# Side-chain substitutions in a minibinder against LptA

The target was the lipopolysaccharide export system protein LptA of Haemophilus influenzae.

Target sequence: LKDDVNQPINIVSDNQSLDMEKSVVTFTDNVVITQGSIVIKANKVVITRPAEKSGKKETVEAFGTPVTFHQQLDNGKPVDGKANKVHYDLGNEFLTLTNNAELKQLDSKINGSVITYDVKKQQLKANGNGKSRVTTVLIPSQLQQAKGK

Starting binder sequence: MTKLEKIEKLFKEKSKEAYEAYKEYRASGEDDMFELFPYVNAYLNERGKGMNIEIIFDFMHEAIQ

The predicted pose of the binder on its target:
Amino acid sequence: LKDDVNQPINIVSDNQSLDMEKSVVTFTDNVVITQGSIVIKANKVVITRPAEKSGKKETVEAFGTPVTFHQQLDNGKPVDGKANKVHYDLGNEFLTLTNNAELKQLDSKINGSVITYDVKKQQLKANGNGKSRVTTVLIPSQLQQAKGK
Amino acid sequence: MTKLEKIEKLFKEKSKEAYEAYKEYRASGEDDMFELFPYVNAYLNERGKGMNIEIIFDFMHEAIQ
Repeated sequence: LKDDVNQPINIVSDNQSLDMEKSVVTFTDNVVITQGSIVIKANKVVITRPAEKSGKKETVEAFGTPVTFHQQLDNGKPVDGKANKVHYDLGNEFLTLTNNAELKQLDSKINGSVITYDVKKQQLKANGNGKSRVTTVLIPSQLQQAKGK
Repeated sequence: MTKLEKIEKLFKEKSKEAYEAYKEYRASGEDDMFELFPYVNAYLNERGKGMNIEIIFDFMHEAIQ
């Protein structure tokens, strides 16, 4: 949902560690992040609040094999992603999936080494890093309705 | 205000559940701020709520003052 980016971010995990001097909090084991309809599941999550003078918001880094991402779109359909690392830049409202990345909407999916997703606009922003190919799969069922098969 | 009083105010203003956990912690006679946070976090996790990141960072800010 487009309003997801305005919702509170809540985190559940088995273990947490605070580094008060660096303004870093680390969550480990069975980590679930929620923000509105957004759900990220990971083994480890590190959240950093940058220096207040920077004007930047917190950043979220999630690690797993895989990390999963879910968001409900405004049209009522899901987006699902996975990768071994997910970075959520709260200030720019971008989610970057890295290492064995996949982003899936209905019957369509994109694979690559890096995929950047705009959480507010709910659309692919950029993909690839110049060293790997990005695979886009169009879903044949979307074309079959005209043929009756 | 003491650090604990500042933390109480923070929880009361921002999270009903965190404030309830704070009150339970203090009612047991505990006053260690660094044990307070794991206690509150466990309290919220048991209820499926999770901790809001703004409260986490605001707590950390007060703890280092």

All structures and binding outcomes described here were predicted computationally, and none was measured.

## The third helix and the target strand around Gln16

The first mutant, p.Phe34Glu + p.Asn41Met + p.Asn52Asp + p.His61Glu, seemed to help predicted binding greatly. In the binder's third helix, Phe34 had rested on target Met20, whereas Glu34 packed against both Leu18 and Met20 and hydrogen-bonded to the Met20 backbone, despite the like charge of target Asp19 nearby. Met41 gave up a hydrogen bond to target Gln16 but packed against both Gln16 and Phe27. In the following loop, Asp52 still hydrogen-bonded to target Asn10, and in the fourth helix Glu61 gained contact with target Arg49.

The binder also shifted, bringing its Met33 onto target Met20 and losing the salt bridge from its Glu54 to target Arg49. No single substitution could be credited, and all four were carried forward as the baseline, the best design so far.

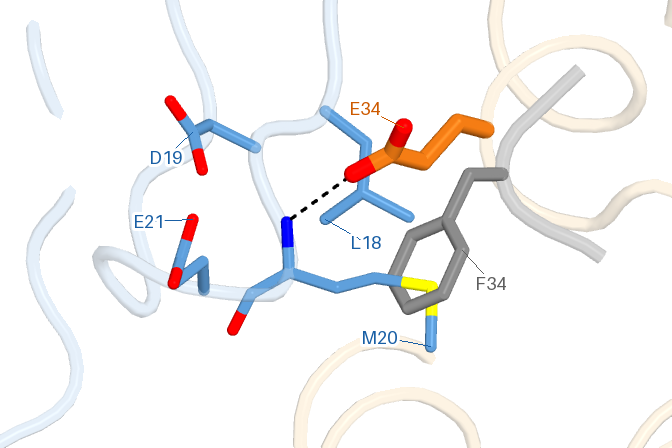
The p.Phe34Glu site near target Leu18, Asp19 and Met20, with the old binder laid onto the new pose, the old side chain gray, the new one orange and target residues blue. Throughout, dashed lines are the polar contacts of just the one model drawn; some don't hold up in repeat predictions, and the text doesn't count them.

The predicted effect of p.Pro38Asn was about neutral for binding. Pro38, in the third helix, had only grazed target Gln16, and Asn38 hydrogen-bonded to it, as did binder Asn45. However, binder Phe37 lost contact with target Ser17 and Phe27, and binder Ile53 with target Ile11. The gains and losses may have cancelled, and the baseline was kept.

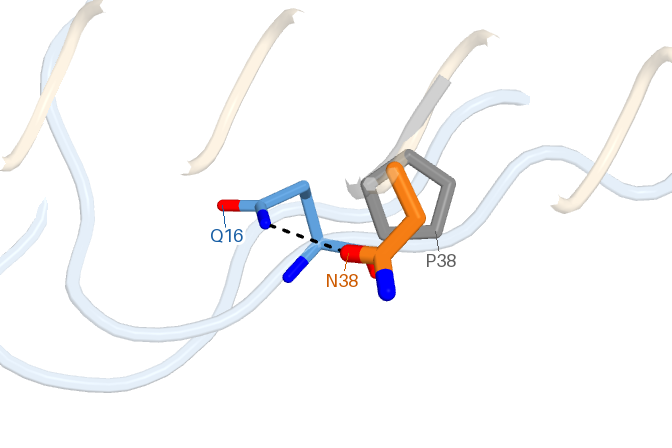
The p.Pro38Asn site with target Gln16.

Versus the baseline, p.Ala42Asn was predicted to bind far worse. Ala42 had lightly touched target Gln16, but the larger, polar Asn42 found no steady partner. Farther along the helix, binder Met33 left target Met20 and binder Glu34 left target Leu18. This suggested that accommodating the asparagine disturbed the seating of the helix.

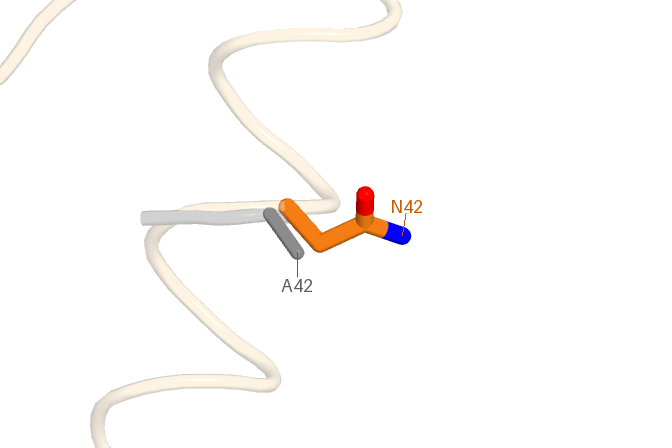
The p.Ala42Asn site, with no target residue close enough to be drawn.

When p.Met33Leu + p.Ala42Asn was modeled, the complex was destabilized relative to the baseline. Leu33 did not retain methionine's packing on target Met20, and Asn42 again lacked a partner. Binder Glu34 also lost its hydrogen bond to the target backbone, so the start of the helix appeared to have loosened. Neither substitution was kept.

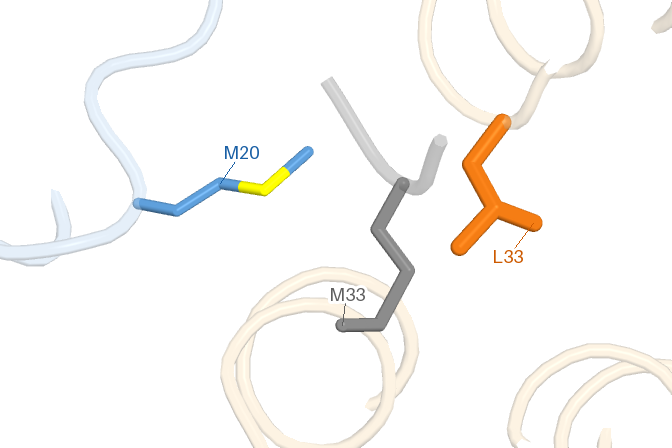
The p.Met33Leu site with target Met20.

## The loop and its flanking helices

With p.Met41Leu + p.Gly50Leu + p.Met51Gly + p.Asp52Ala, affinity was expected to fall sharply. In the baseline, Met41 packed on target Gln16 and Phe27, while the loop ran along a target strand: Gly50 skimmed target Asn10, Ile11 and Val12, Met51 paired backbone to backbone with target Ile11, and Asp52 bonded to target Asn10. The mutant could not be placed reliably on the target, so the loss could not be traced to particular contacts.

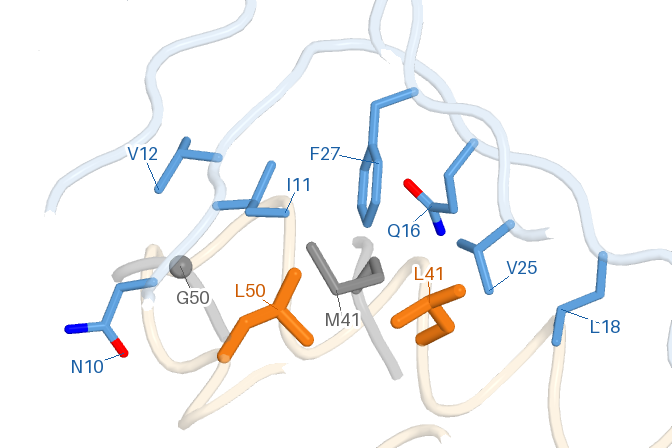
The p.Met41Leu + p.Gly50Leu sites with target Asn10, Ile11, Val12, Gln16 and Phe27.

The binder with p.Phe37Ile + p.Pro38Thr + p.Gly50Trp + p.Glu61Leu was predicted to underperform the baseline by a wide margin. It lacked the Phe37 ring, which had covered target Gln16, Ser17, Leu18, Val25 and Phe27, as well as the proline beside target Gln16 and the glutamate against target Arg49. Again, no dependable binding arrangement emerged. Both this mutant and the previous one replaced Gly50, although neither isolated that change.

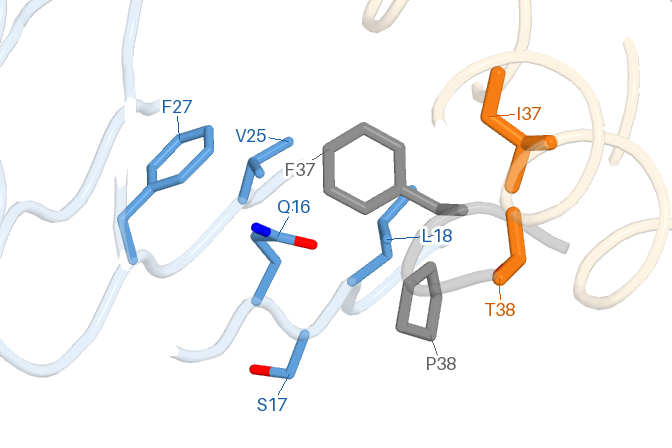
The p.Phe37Ile + p.Pro38Thr sites with target Gln16, Leu18, Val25 and Phe27.

## The patch around target Met20

On its own, p.Met33Leu seemed to hurt binding in the model. Leu33 made no lasting contact with target Met20, and its neighbor Glu34 lost both its packing on target Leu18 and its bond to the Met20 backbone. A restored salt bridge between binder Glu54 and target Arg49 did not compensate. In this background, the shorter, branched leucine perhaps reached the patch less easily than flexible methionine.

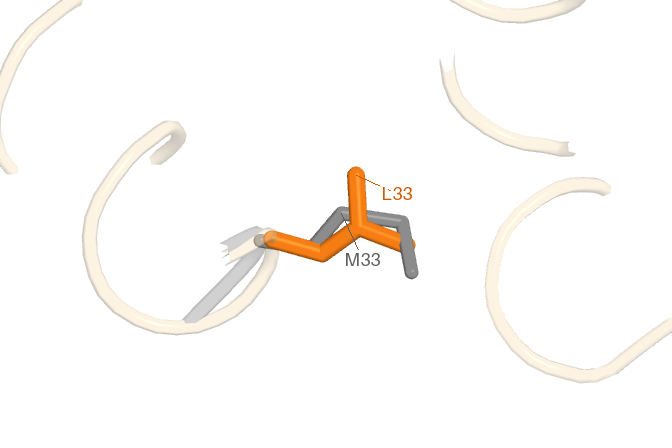
The p.Met33Leu site, with the old binder laid onto the new pose and no target residue near enough to be drawn.

The computed effect of p.Ala42Asn + p.Ile64Gly was unfavorable for binding. Ile64, near the end of the fourth helix, had packed on target Met20 and Ser23, whereas glycine, lacking a side chain, scarcely reached Met20. Asn42 remained unpartnered, the binder shifted, and its Met33 also left target Met20. Both helices thus lost contact with the same hydrophobic residue, which plausibly contributed to the decline.

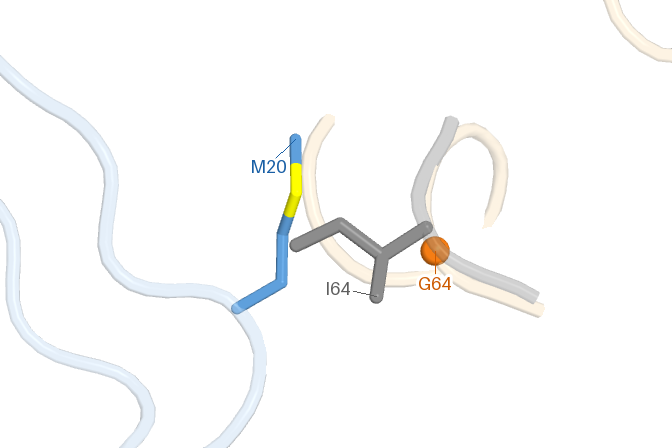
The p.Ile64Gly site with target Met20, the old binder laid onto the new pose.

Compared with the baseline, p.Met33Leu + p.Ile64Gly was predicted to bind worse. Leu33 lost hold of target Met20 and Gly64 only brushed it. The binder moved, and its Glu34 no longer bonded to the target backbone. Because p.Met33Leu had been unfavorable alone, the separate cost of removing Ile64 remained uncertain.

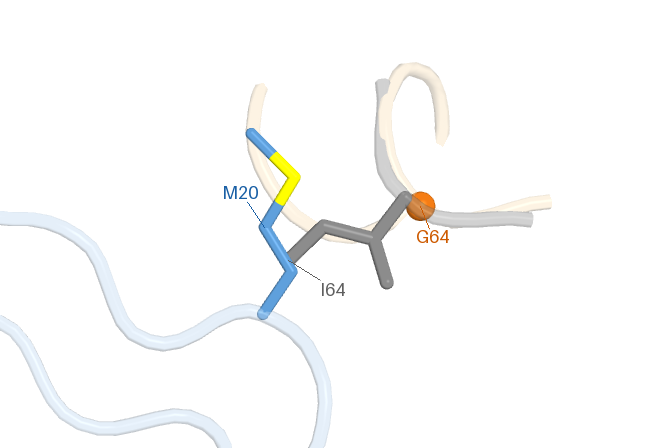
Target Met20 beside p.Ile64Gly, with the old binder superimposed on the new pose.

Modeling p.Glu34Val gave a less stable complex than the baseline. Glu34 had packed on target Leu18 and Met20 and bonded to the Met20 backbone, but valine, short and without a polar side-chain group, made no steady contact. Binder Met33 and Phe37 lost contacts too. Glutamate's reach and hydrogen bond apparently outweighed any repulsion from target Asp19.

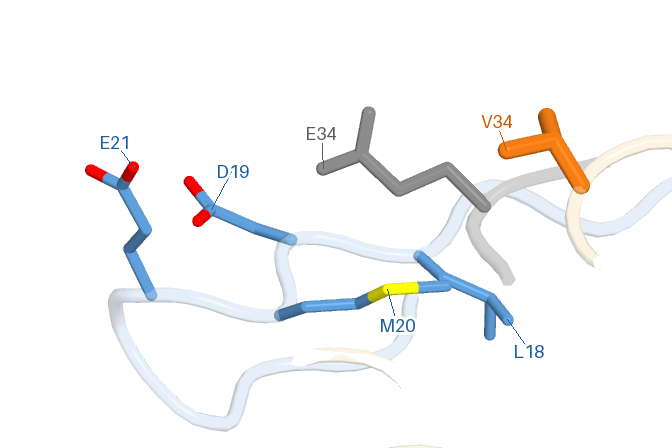
The p.Glu34Val site with target Leu18, Asp19, Met20 and Glu21.

## The target surface from Asn10 to Gln16

With p.Gly50Tyr, affinity was expected to drop far below that of the baseline. Gly50 had lain close to target Asn10, Ile11 and Val12, and with tyrosine there the model found no trustworthy placement for the binder. Replacing this glycine was therefore enough to cause a large loss. The loop may have needed its small size, or a backbone conformation that other residues adopt poorly.

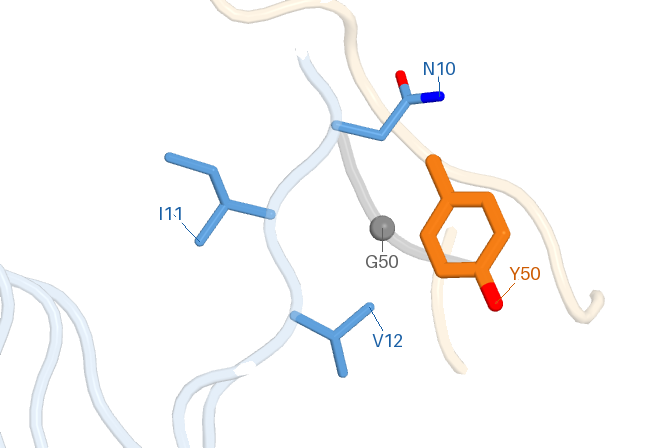
The p.Gly50Tyr site with target Asn10, Ile11 and Val12.

The binder with p.Met33Leu + p.Pro38Asn was predicted to outbind the baseline slightly. This time Leu33 did pack on target Met20, and Asn38 hydrogen-bonded to target Gln16 through both backbone and side chain. Binder Asn45 gained contacts with target Val12 and Gln16, and the backbone of binder Lys49 bonded to target Asn10, although some packing was lost elsewhere.

Separately, these substitutions had been unfavorable and neutral, so their effects were not additive. Replacing proline perhaps let the helix settle where leucine could reach the target. The pair was carried into the new baseline.

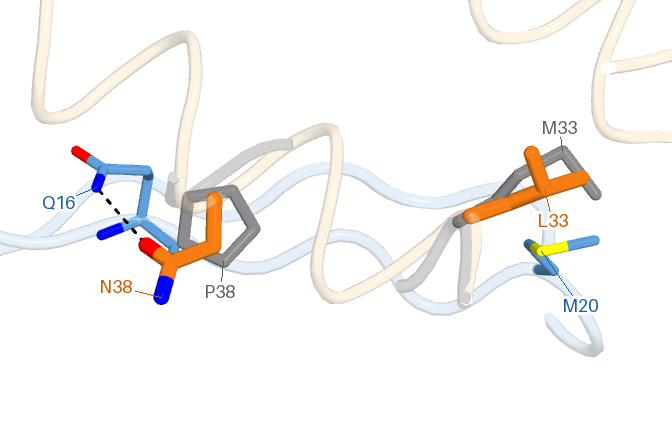
The p.Met33Leu + p.Pro38Asn sites with target Gln16 and Met20.

Added to this baseline, p.Ala42Asn seemed to help predicted binding slightly. Where alanine had made only glancing contact, Asn42 now hydrogen-bonded to target Gln16, while binder Phe37 lost its packing on that residue. The same substitution had been strongly unfavorable before Leu33 and Asn38 were present. One possible explanation was that Asn38, a helical turn away, helped position target Gln16 for another partner. This mutant became the baseline.

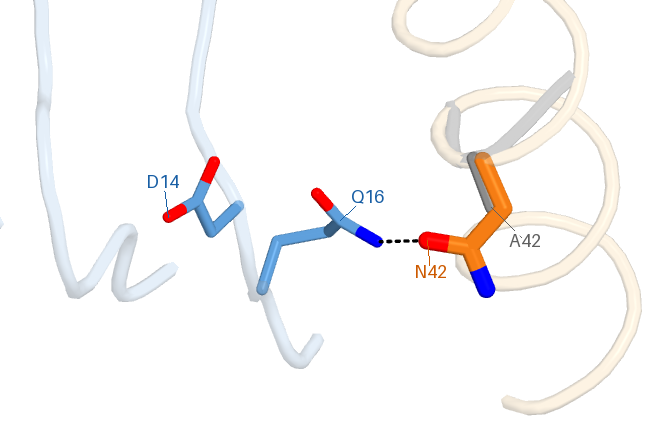
The p.Ala42Asn site with target Asp14 and Gln16.

## The fourth helix and the loop leading into it

The predicted effect of p.Asp32Asn + p.Phe57Ser was unfavorable. Binder position 32, in a loop, had no steady target contact with either side chain. In the fourth helix, Phe57 had packed on target Ile47, Arg49, Glu58 and Leu90, whereas Ser57 touched and hydrogen-bonded to Glu58 alone. The baseline's salt bridge between binder Glu61 and target Arg49 also disappeared. Loss of the broad aromatic surface was the likelier cause, although it was not tested separately.

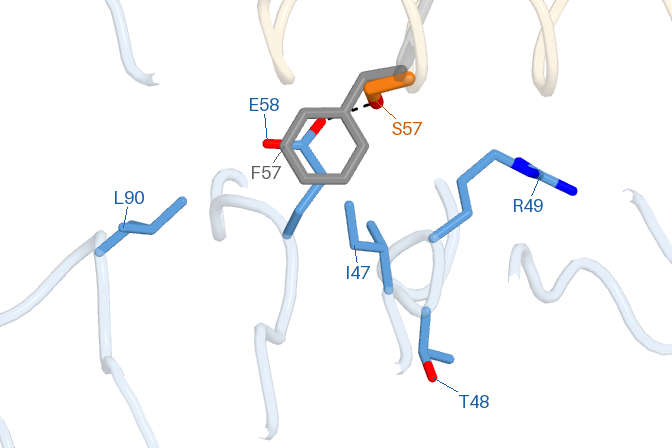
The p.Phe57Ser site with target Ile47, Arg49, Glu58 and Leu90.

Versus the updated baseline, p.Gly50Tyr was predicted to bind far worse. Here the tyrosine could be placed, and it packed on target Asn10 and Val12, which glycine had only skimmed. Yet binder Asn45 lost target Val12 and its bond to the Ser13 backbone, and binder Met41 lost target Phe27. The ring appeared to gain local contact at the expense of the third helix.

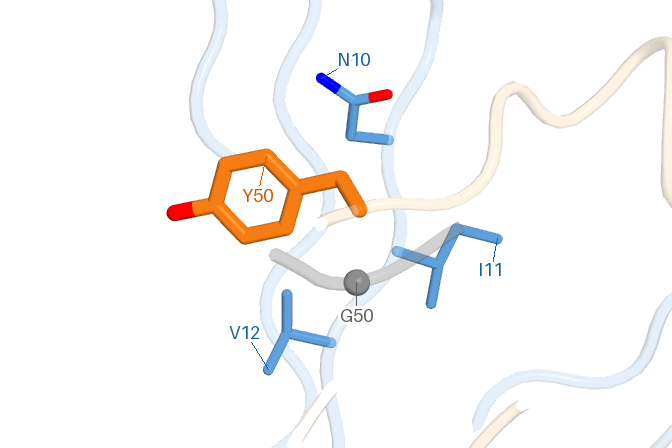
Target Asn10, Ile11 and Val12 around p.Gly50Tyr.

When p.Lys3Ile + p.Asn42Ser + p.Met60Tyr + p.Glu61Asp was modeled, the complex was destabilized. Binder position 3 had no steady target contact before or after, and Ser42 preserved the hydrogen bond to target Gln16. Tyr60 added a bond to target Ser23 but lacked methionine's packing on target Val24 and Val25. The shorter Asp61 kept the salt bridge to target Arg49 without packing against it, and binder Ile64 left target Met20 and Ser23. Polar contacts apparently could not make up for lost packing, though no single substitution could be blamed.

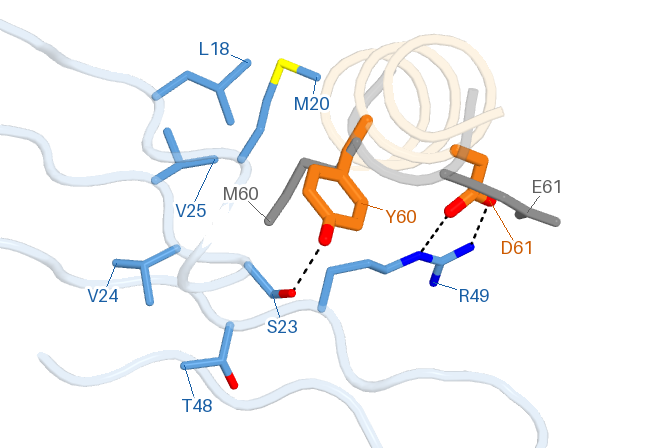
The p.Met60Tyr + p.Glu61Asp sites with target Ser23, Val24, Val25 and Arg49.

With p.Gly50Trp, affinity was expected to decrease greatly. Unlike glycine, tryptophan packed on target Asn10 and hydrogen-bonded to it. However, binder Met41 lost target Phe27, and binder Asn45 lost target Val12 and Gln16. The resemblance to the tyrosine mutant supported the inference that bulk in this loop unseated the adjoining helix.

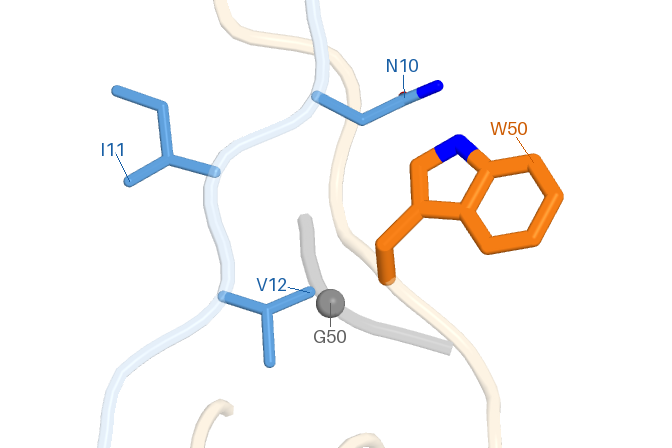
The p.Gly50Trp site with target Asn10, Ile11 and Val12.

The binder with p.Glu34Leu + p.Lys49Ser + p.Phe57Trp + p.Ile64Asn was predicted to underperform the baseline. Ser49 retained the backbone bond to target Asn10, and Trp57 spread onto target Ser23, Val25 and Thr48 and bonded to Glu58, though it left Leu90. Leu34 still touched target Met20 but lost the backbone hydrogen bond and the contact with Leu18. Asn64 hardly reached target Met20, and binder Leu33 lost it altogether. The losses around that patch may have outweighed any benefit from the larger ring.

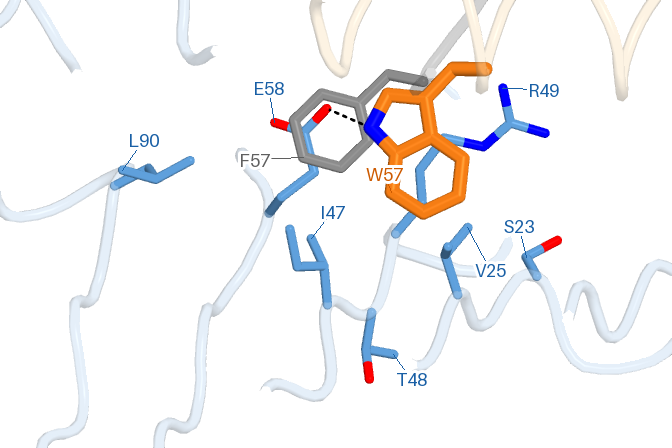
The p.Phe57Trp site with target Ser23, Val25, Ile47, Arg49 and Glu58.

## The interface as a whole

The best design was the baseline established by the thirteenth mutant. It carried p.Met33Leu + p.Phe34Glu + p.Pro38Asn + p.Asn41Met + p.Ala42Asn + p.Asn52Asp + p.His61Glu and was predicted to bind far better than the starting binder.

Final binder sequence: MTKLEKIEKLFKEKSKEAYEAYKEYRASGEDDLEELFNYVMNYLNERGKGMDIEIIFDFMEEAIQ

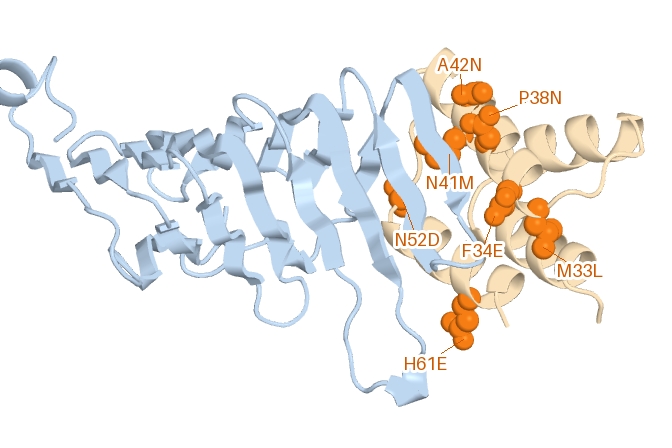
The final complex, with the target pale blue, the binder pale orange and side chains that differ from the start shown as orange spheres.

The predictions favored a binder that laid hydrophobic side chains across the target's strands. Binder Phe37 covered target Leu18 and Val25, binder Met41 and Ile56 met target Phe27, and binder Met60 lay over target Ser23 to Val25. An aromatic residue at binder position 57 covered target Ile47 and Arg49, with binder Glu61 supplying an opposite charge for the arginine. Target Met20 was enclosed by the binder's nonpolar Leu33 and Ile64 and by Glu34, which could both pack and accept a backbone hydrogen bond. Several of these preferences rested on modeled contacts or combined substitutions rather than isolated tests.

Around target Gln16, the predictions modestly favored hydrogen-bonding asparagines at binder positions 38 and 42, alongside Asn45. Leu33 and Asn42 were favored only in designs that also carried Asn38. In the binder's loop, the clearest preference was for Gly50, next to the backbone bonds from Met51 and Ile53 to target Ile11 and Ile9. The predictions argued against bulk at binder position 50, valine at 34 and, less certainly, small or polar side chains at 57 and 64. They generally disfavored a new local contact when it came at the cost of the helices' existing hold on the target.